Designing an antibody Fv against a Bacillaceae single-stranded DNA-binding protein

Target sequence: MGDINRCIVSGRLVKNPTLYYIERNNEQVAVCQFSIASDRGHRKNPNYIDIVVWREYGESCANHLVAGQEVTVDGKIVTRFRIDNGKNIKITELHAEEVKFGQKPKNESK

Starting heavy and light chains, each numbered sequentially: VH: QVQLVQSGGGLVKPGGSLRLSCAASGFTIRDYYMSWIRQAPGKGLEWVSDIFHRGSSTEYADFVKGRLTISRDNVKNSMYLHMNSLRVEDTAVYYCARGSYARRVWGQGTLVTVSA VL: EIVMTQSPGTLSLSPGETATLSCRASQMIKPYQVAWYQQRRGQAPRLLIYGASIRATDTPDRFRGSGSGTDFILTISRLEPEDFAVYYCQYKHGSQLTFGQGTKLEIK

Folding the sequences together gives this model.
Amino acid sequence: MGDINRCIVSGRLVKNPTLYYIERNNEQVAVCQFSIASDRGHRKNPNYIDIVVWREYGESCANHLVAGQEVTVDGKIVTRFRIDNGKNIKITELHAEEVKFGQKPKNESK
Amino acid sequence: QVQLVQSGGGLVKPGGSLRLSCAASGFTIRDYYMSWIRQAPGKGLEWVSDIFHRGSSTEYADFVKGRLTISRDNVKNSMYLHMNSLRVEDTAVYYCARGSYARRVWGQGTLVTVSA
Amino acid sequence: EIVMTQSPGTLSLSPGETATLSCRASQMIKPYQVAWYQQRRGQAPRLLIYGASIRATDTPDRFRGSGSGTDFILTISRLEPEDFAVYYCQYKHGSQLTFGQGTKLEIK
Repeated sequence: MGDINRCIVSGRLVKNPTLYYIERNNEQVAVCQFSIASDRGHRKNPNYIDIVVWREYGESCANHLVAGQEVTVDGKIVTRFRIDNGKNIKITELHAEEVKFGQKPKNESK
Repeated sequence: QVQLVQSGGGLVKPGGSLRLSCAASGFTIRDYYMSWIRQAPGKGLEWVSDIFHRGSSTEYADFVKGRLTISRDNVKNSMYLHMNSLRVEDTAVYYCARGSYARRVWGQGTLVTVSA
Repeated sequence: EIVMTQSPGTLSLSPGETATLSCRASQMIKPYQVAWYQQRRGQAPRLLIYGASIRATDTPDRFRGSGSGTDFILTISRLEPEDFAVYYCQYKHGSQLTFGQGTKLEIK
């Protein structure tokens, strides 16, 4: 039986999502990635949280989400390691199970 | 196998109503983004409506103006397009489609003809 | 509004040859937004390539997609008789679904 792992955060997308495909078991699996800036109230610096959305849900997110859009993400924290010049770099991502699409930004500046 | 089987088309007079059906097999329709797309004779493809996965959120093209309604029945594993106040310009082959990019699957198409 | 422009309009080749079909977007787009479809006479479009370069299920490996930015290419090696059809490139994002005008691949 595993430990409890649940994380719910809200924020705005830093930039447009990226979408790519990886091969698993002779199948192409979609991976959508984006970061959100999650406000900490009156403090200046937001929390930046990396979000991963898998498969068809990930394709939907990449299709519809835009930079600046509000979202609420409900999912699980997943860590992995990458080796960079002999050092282990810990990468922490929120693997979404639900993404609630919120208010889109105003169409300004360009 | 993943399939979308369509039904419910036909000939109808202007102002009439129809319900198009799209039955899914090989996957659970609730878990997928689903669309209606139409193609008038000799013309290109035109988006009609979407229903978002896991929820009841829907989007419609501007020309719909409340005349067409998308819905989903998770028990019957089916999607519908409820068409009211039909006009001659609604004459087209209507396709249901699953997904956005990689795993997009199309139904066989259903012809709707609106003619006096 | 993205416009997808295909060239050539018609390409006449013999079985066994290699076809090169081009598609240009009116502005820079992302590879995941690009797909290629085959439409044989009297049939619905069939997805061949998605993500600009990834073959759909049951697409033979002689079909290859490439490109980025504004320029995308479909290459069909060792043409078979069933490959002579119309080919469309497609852009999709949100409610915008845009096909190029098509390239007809016909037997010389």

All structures and changes in binding described here are predictions, not measurements.

What does heavy H53A do, given that the histidine rests against target Y57? The modelled interaction gets much weaker, and no reliable pose emerges. Alanine probably cannot replace the ring's contact surface.

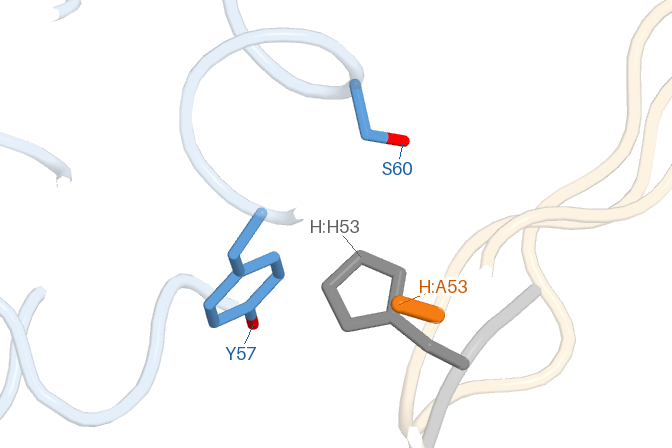
Heavy H53A near target Y57 and S60, with the old side chain gray, the new one orange and target residues blue. The close-ups each come from a single predicted structure, whose polar contacts are dashed; the description keeps to bonds found in a majority of the models.

Heavy Y101 touches target L19, E59 and N63, light I54 meets target Y21 and Q28, and light G94 hydrogen-bonds to target N63 through its backbone. How does heavy Y101T with light I54Y/G94W fare? It is expected to be a much weaker binder. Its placement is uncertain, and no single substitution can be blamed.

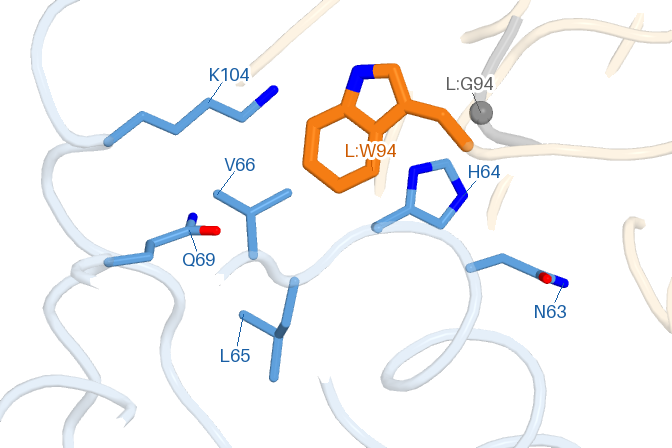
Light G94W beside target N63, H64 and V66.

What about heavy S100D/Y101R/A102H? The serine grazes target E59, S60 and N63, and the alanine beside Y101 touches target Y21 and bonds to E59 through its backbone. The modelled interaction weakens sharply, leaving no dependable pose. An aspartate near target E59 may be repelled, though this is not tested separately.

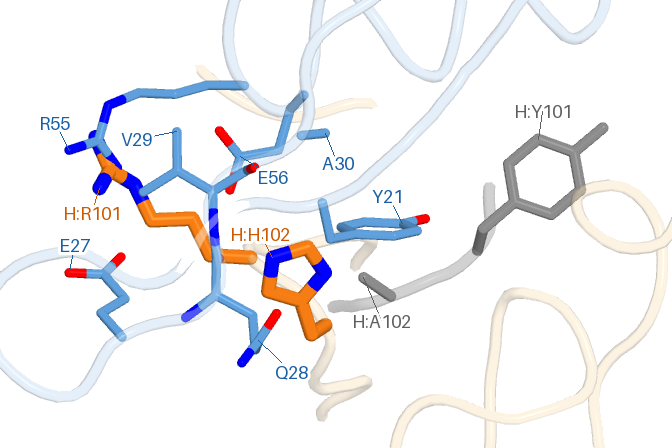
Heavy Y101R/A102H laid onto the earlier pose, near target Y21, E27 and E56.

How does light G94L do alone, replacing the glycine that bonds to target N63? A much weaker binder is expected, with no settled placement. In these surroundings, the loop may struggle to accommodate a side chain.

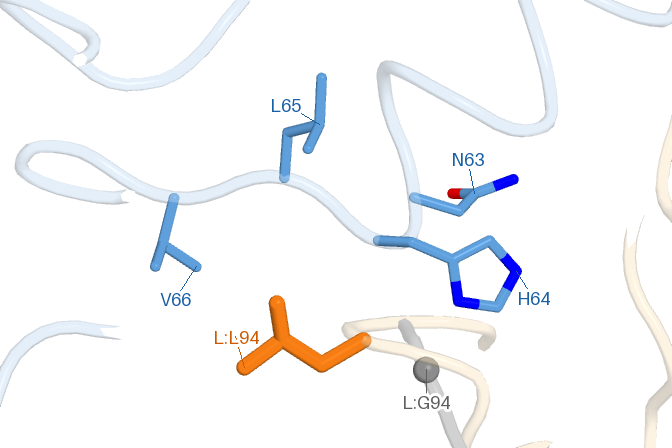
Light G94L beside target N63 and H64.

Light Y32 lies against target L19 and A62. What follows from light Y32V? The modelled interaction gets far weaker and the pose uncertain. Valine is hydrophobic but perhaps too short to cover the same patch.

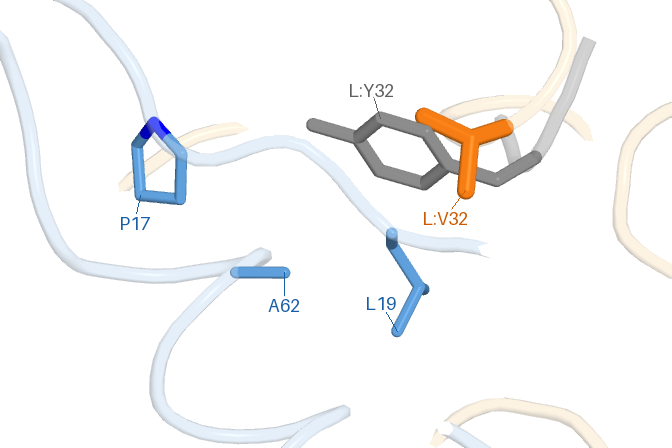
Light Y32V near target P17, L19 and A62.

Heavy Y32 contacts target E56, and light Y50 contacts target Y21 and Q28. What if heavy Y32W is combined with light Y50D? This variant is expected to bind much more weakly and has no trustworthy pose. Either the bulkier heavy-chain ring or the loss of the light-chain ring could be responsible.

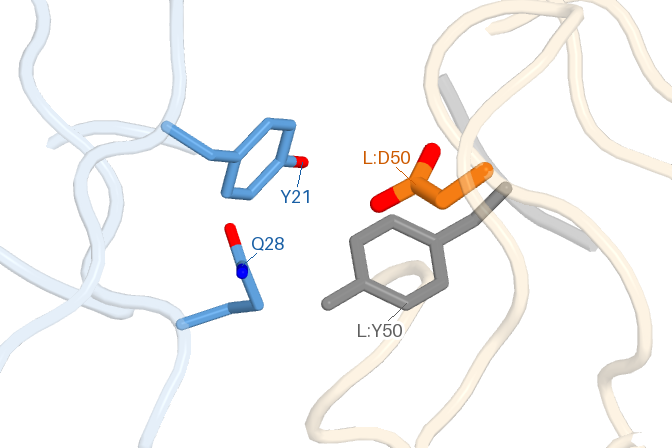
Light Y50D laid onto the earlier pose, beside target Y21 and Q28.

Heavy Y33 leans on target H64. What does heavy Y33D bring? The modelled interaction gets much stronger, and this becomes the working design. The aspartate hydrogen-bonds to target S60 and H64, while light H93 loosens its contact with target N63. A compact hydrogen-bond acceptor seems to suit these polar helix residues better than a large ring.

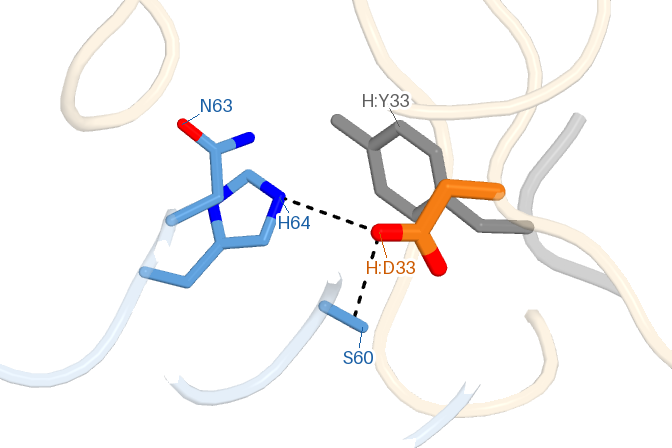
Heavy Y33D with target S60, N63 and H64.

How does light I54M/K92L/S95K compare? The isoleucine touches target Y21 and Q28, the lysine touches target N63, and the serine has no lasting contact. It is expected to be a much weaker binder than the working design. Methionine keeps the old partners, but leucine only brushes N63, and light K95 sits near target K104, where like charges may repel. The pose shifts, and new salt bridges to target E56 and E59 apparently do not compensate.

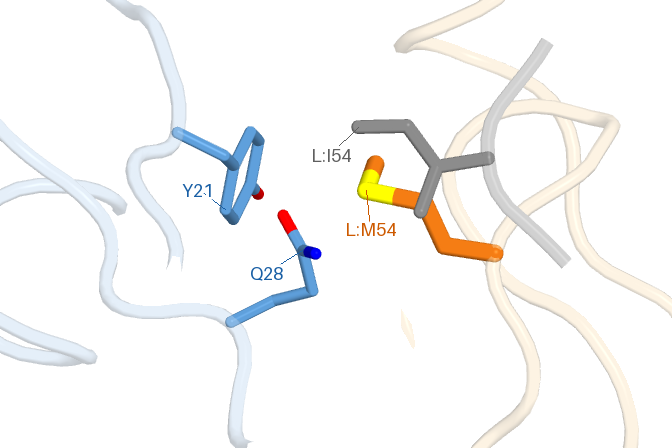
Light I54M against target Y21 and Q28.

Heavy D33 bonds to target S60 and H64, and light I54 still meets target Y21 and Q28. What comes of heavy D33E with light I54L? The modelled interaction gets weaker. Both new residues keep those partners, but heavy R54, Y101 and A102 lose their packing against target Y57, L19 and Y21, respectively, while other contacts form. The altered side-chain shapes may disturb the surrounding fit.

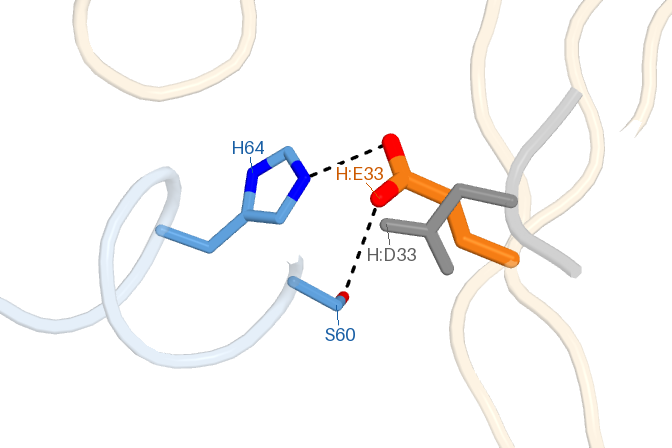
Heavy D33E with target S60 and H64.

Heavy F52 packs against target H64 and F101, and heavy Y101 against target L19, E59 and N63. What is the effect of heavy F52G/Y101L? A far weaker binder is expected, without a credible pose. Glycine removes an entire aromatic contact, a plausible cost, although the two substitutions are not separated.

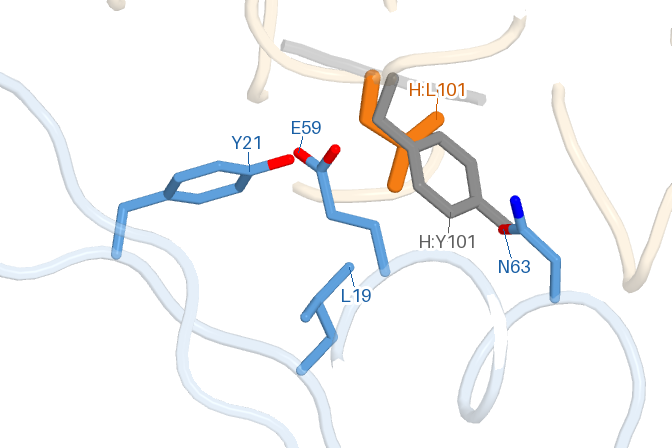
Heavy Y101L near target L19, Y21, E59 and N63.

What happens with light K92R/H93Y, where the lysine rests on target N63 and the histidine skims target N16, A62 and N63? The modelled interaction gets stronger, so both substitutions join the working design. Neither new side chain does more than brush the target. Elsewhere, heavy R30 and R98 gain salt bridges to target E98 and E56, respectively, while heavy A102 loses contacts. The benefit may therefore be indirect.

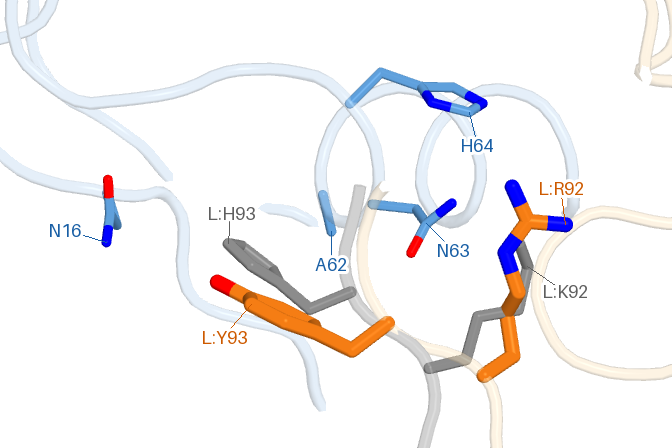
Light K92R/H93Y near target N16, A62, N63 and H64.

Heavy Y101 now spans target L19, E59, A62 and N63, light Y50 touches target Y21, and light R92 grazes target N63 and H64. How does heavy Y101G with light Y50N/R92L perform? It is expected to be a much weaker binder. The asparagine hydrogen-bonds to target Y21 and E59, but the glycine and leucine hardly reach the target. Heavy D33 loses its bond to target H64, and heavy R30 its salt bridge. The new hydrogen bonds seem insufficient to offset these losses.

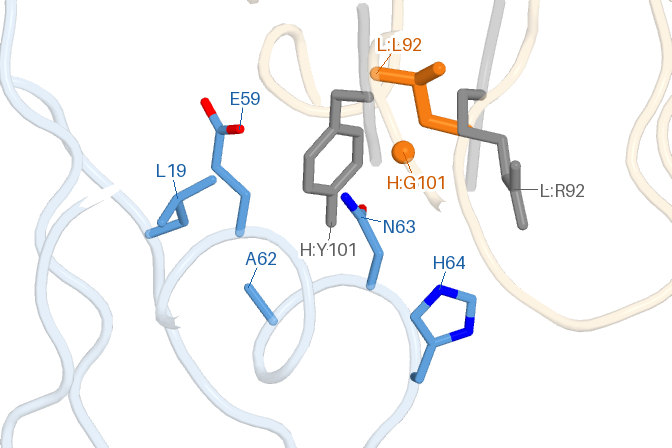
Heavy Y101G and light R92L near target L19, E59, N63 and H64.

Heavy R54 forms a salt bridge with target E98, heavy Y101 lies along the target helix, and light Y32 touches target L19. What do heavy R54D/Y101K and light Y32F produce? The modelled interaction gets much weaker, and no clear pose is found. Placing an acid opposite target E98 is a likely contributor, since it would turn attraction into repulsion.

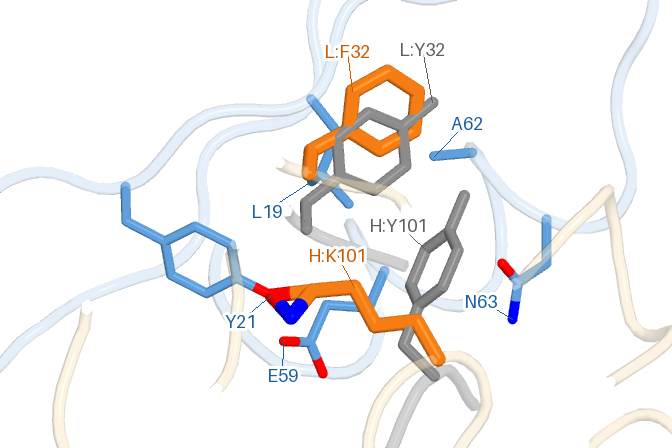
Heavy Y101K and light Y32F near target L19, E59, A62 and N63.

Heavy S100 contacts target E59 and S60, heavy Y101 covers target L19, E59, A62 and N63, and light G94 bonds to N63. What about heavy S100A/Y101L with light G94L? This is expected to be a stronger binder and becomes the working design. The alanine keeps the serine's contacts, heavy L101 packs against target E59 and N63, and light L94 adds packing on target H64 while its backbone bonds to N63. Both leucines appeared in weaker variants, light G94L even on its own, so their value probably depends on the residues around them.

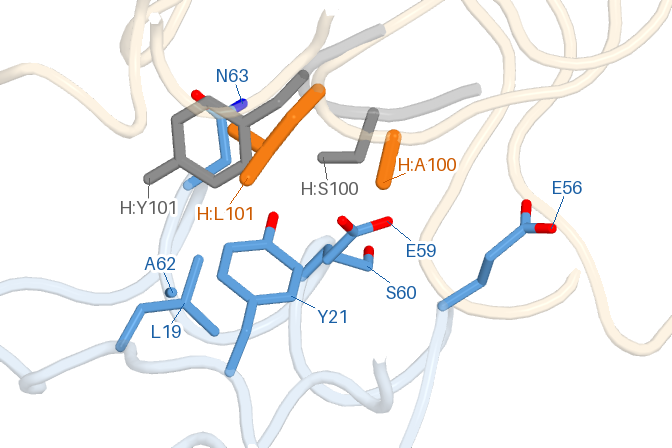
Heavy S100A/Y101L near target E59, S60 and N63.

Heavy F52 sits against target H64 and F101, heavy G99 just reaches target E56, and light Y93 skims target N16, A62, N63 and V66. Where does heavy F52Q/G99Y with light Y93N lead? The modelled interaction gets far weaker, with no convincing pose. Lost aromatic packing or crowding at heavy position 99 could explain it.

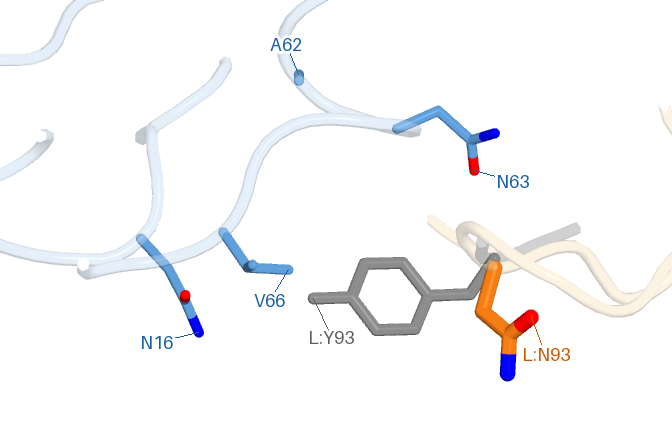
Light Y93N laid onto the earlier pose, near target N16, A62, N63 and V66.

The best design carries heavy Y33D/S100A/Y101L and light K92R/H93Y/G94L. Its interface is confidently modelled, and it is expected to be a much stronger binder than the start.

Final sequences: VH: QVQLVQSGGGLVKPGGSLRLSCAASGFTIRDYDMSWIRQAPGKGLEWVSDIFHRGSSTEYADFVKGRLTISRDNVKNSMYLHMNSLRVEDTAVYYCARGALARRVWGQGTLVTVSA VL: EIVMTQSPGTLSLSPGETATLSCRASQMIKPYQVAWYQQRRGQAPRLLIYGASIRATDTPDRFRGSGSGTDFILTISRLEPEDFAVYYCQYRYLSQLTFGQGTKLEIK

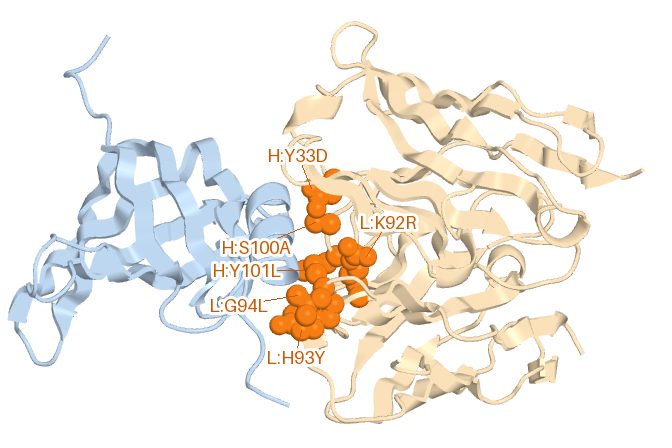
The final complex, with the target pale blue, the binder pale orange and changed side chains as orange spheres.

For this target, the predictions favor a close fit along the helix from E56 to H64. The clearest preference is aspartate at heavy 33, bonding to target S60 and H64. Alanine and leucine at heavy 100 and 101, together with leucine at light 94, supply packing around target E59, N63 and H64, with light R92/Y93 alongside. Arginines at heavy 54, 98 and 104 pair with target E98, E56 and E59, respectively.

Around that helix, the predictions favor keeping rings at heavy 52 and 53 near target F101, tyrosines at light 32 and 50 against target L19 and Y21, and isoleucine at light 54. They argue against trimming those rings and, less certainly because such changes came in groups, against placing like charges opposite target E59, E98 or K104. A substitution that weakens one modelled design can still belong in a stronger one once its neighbors change.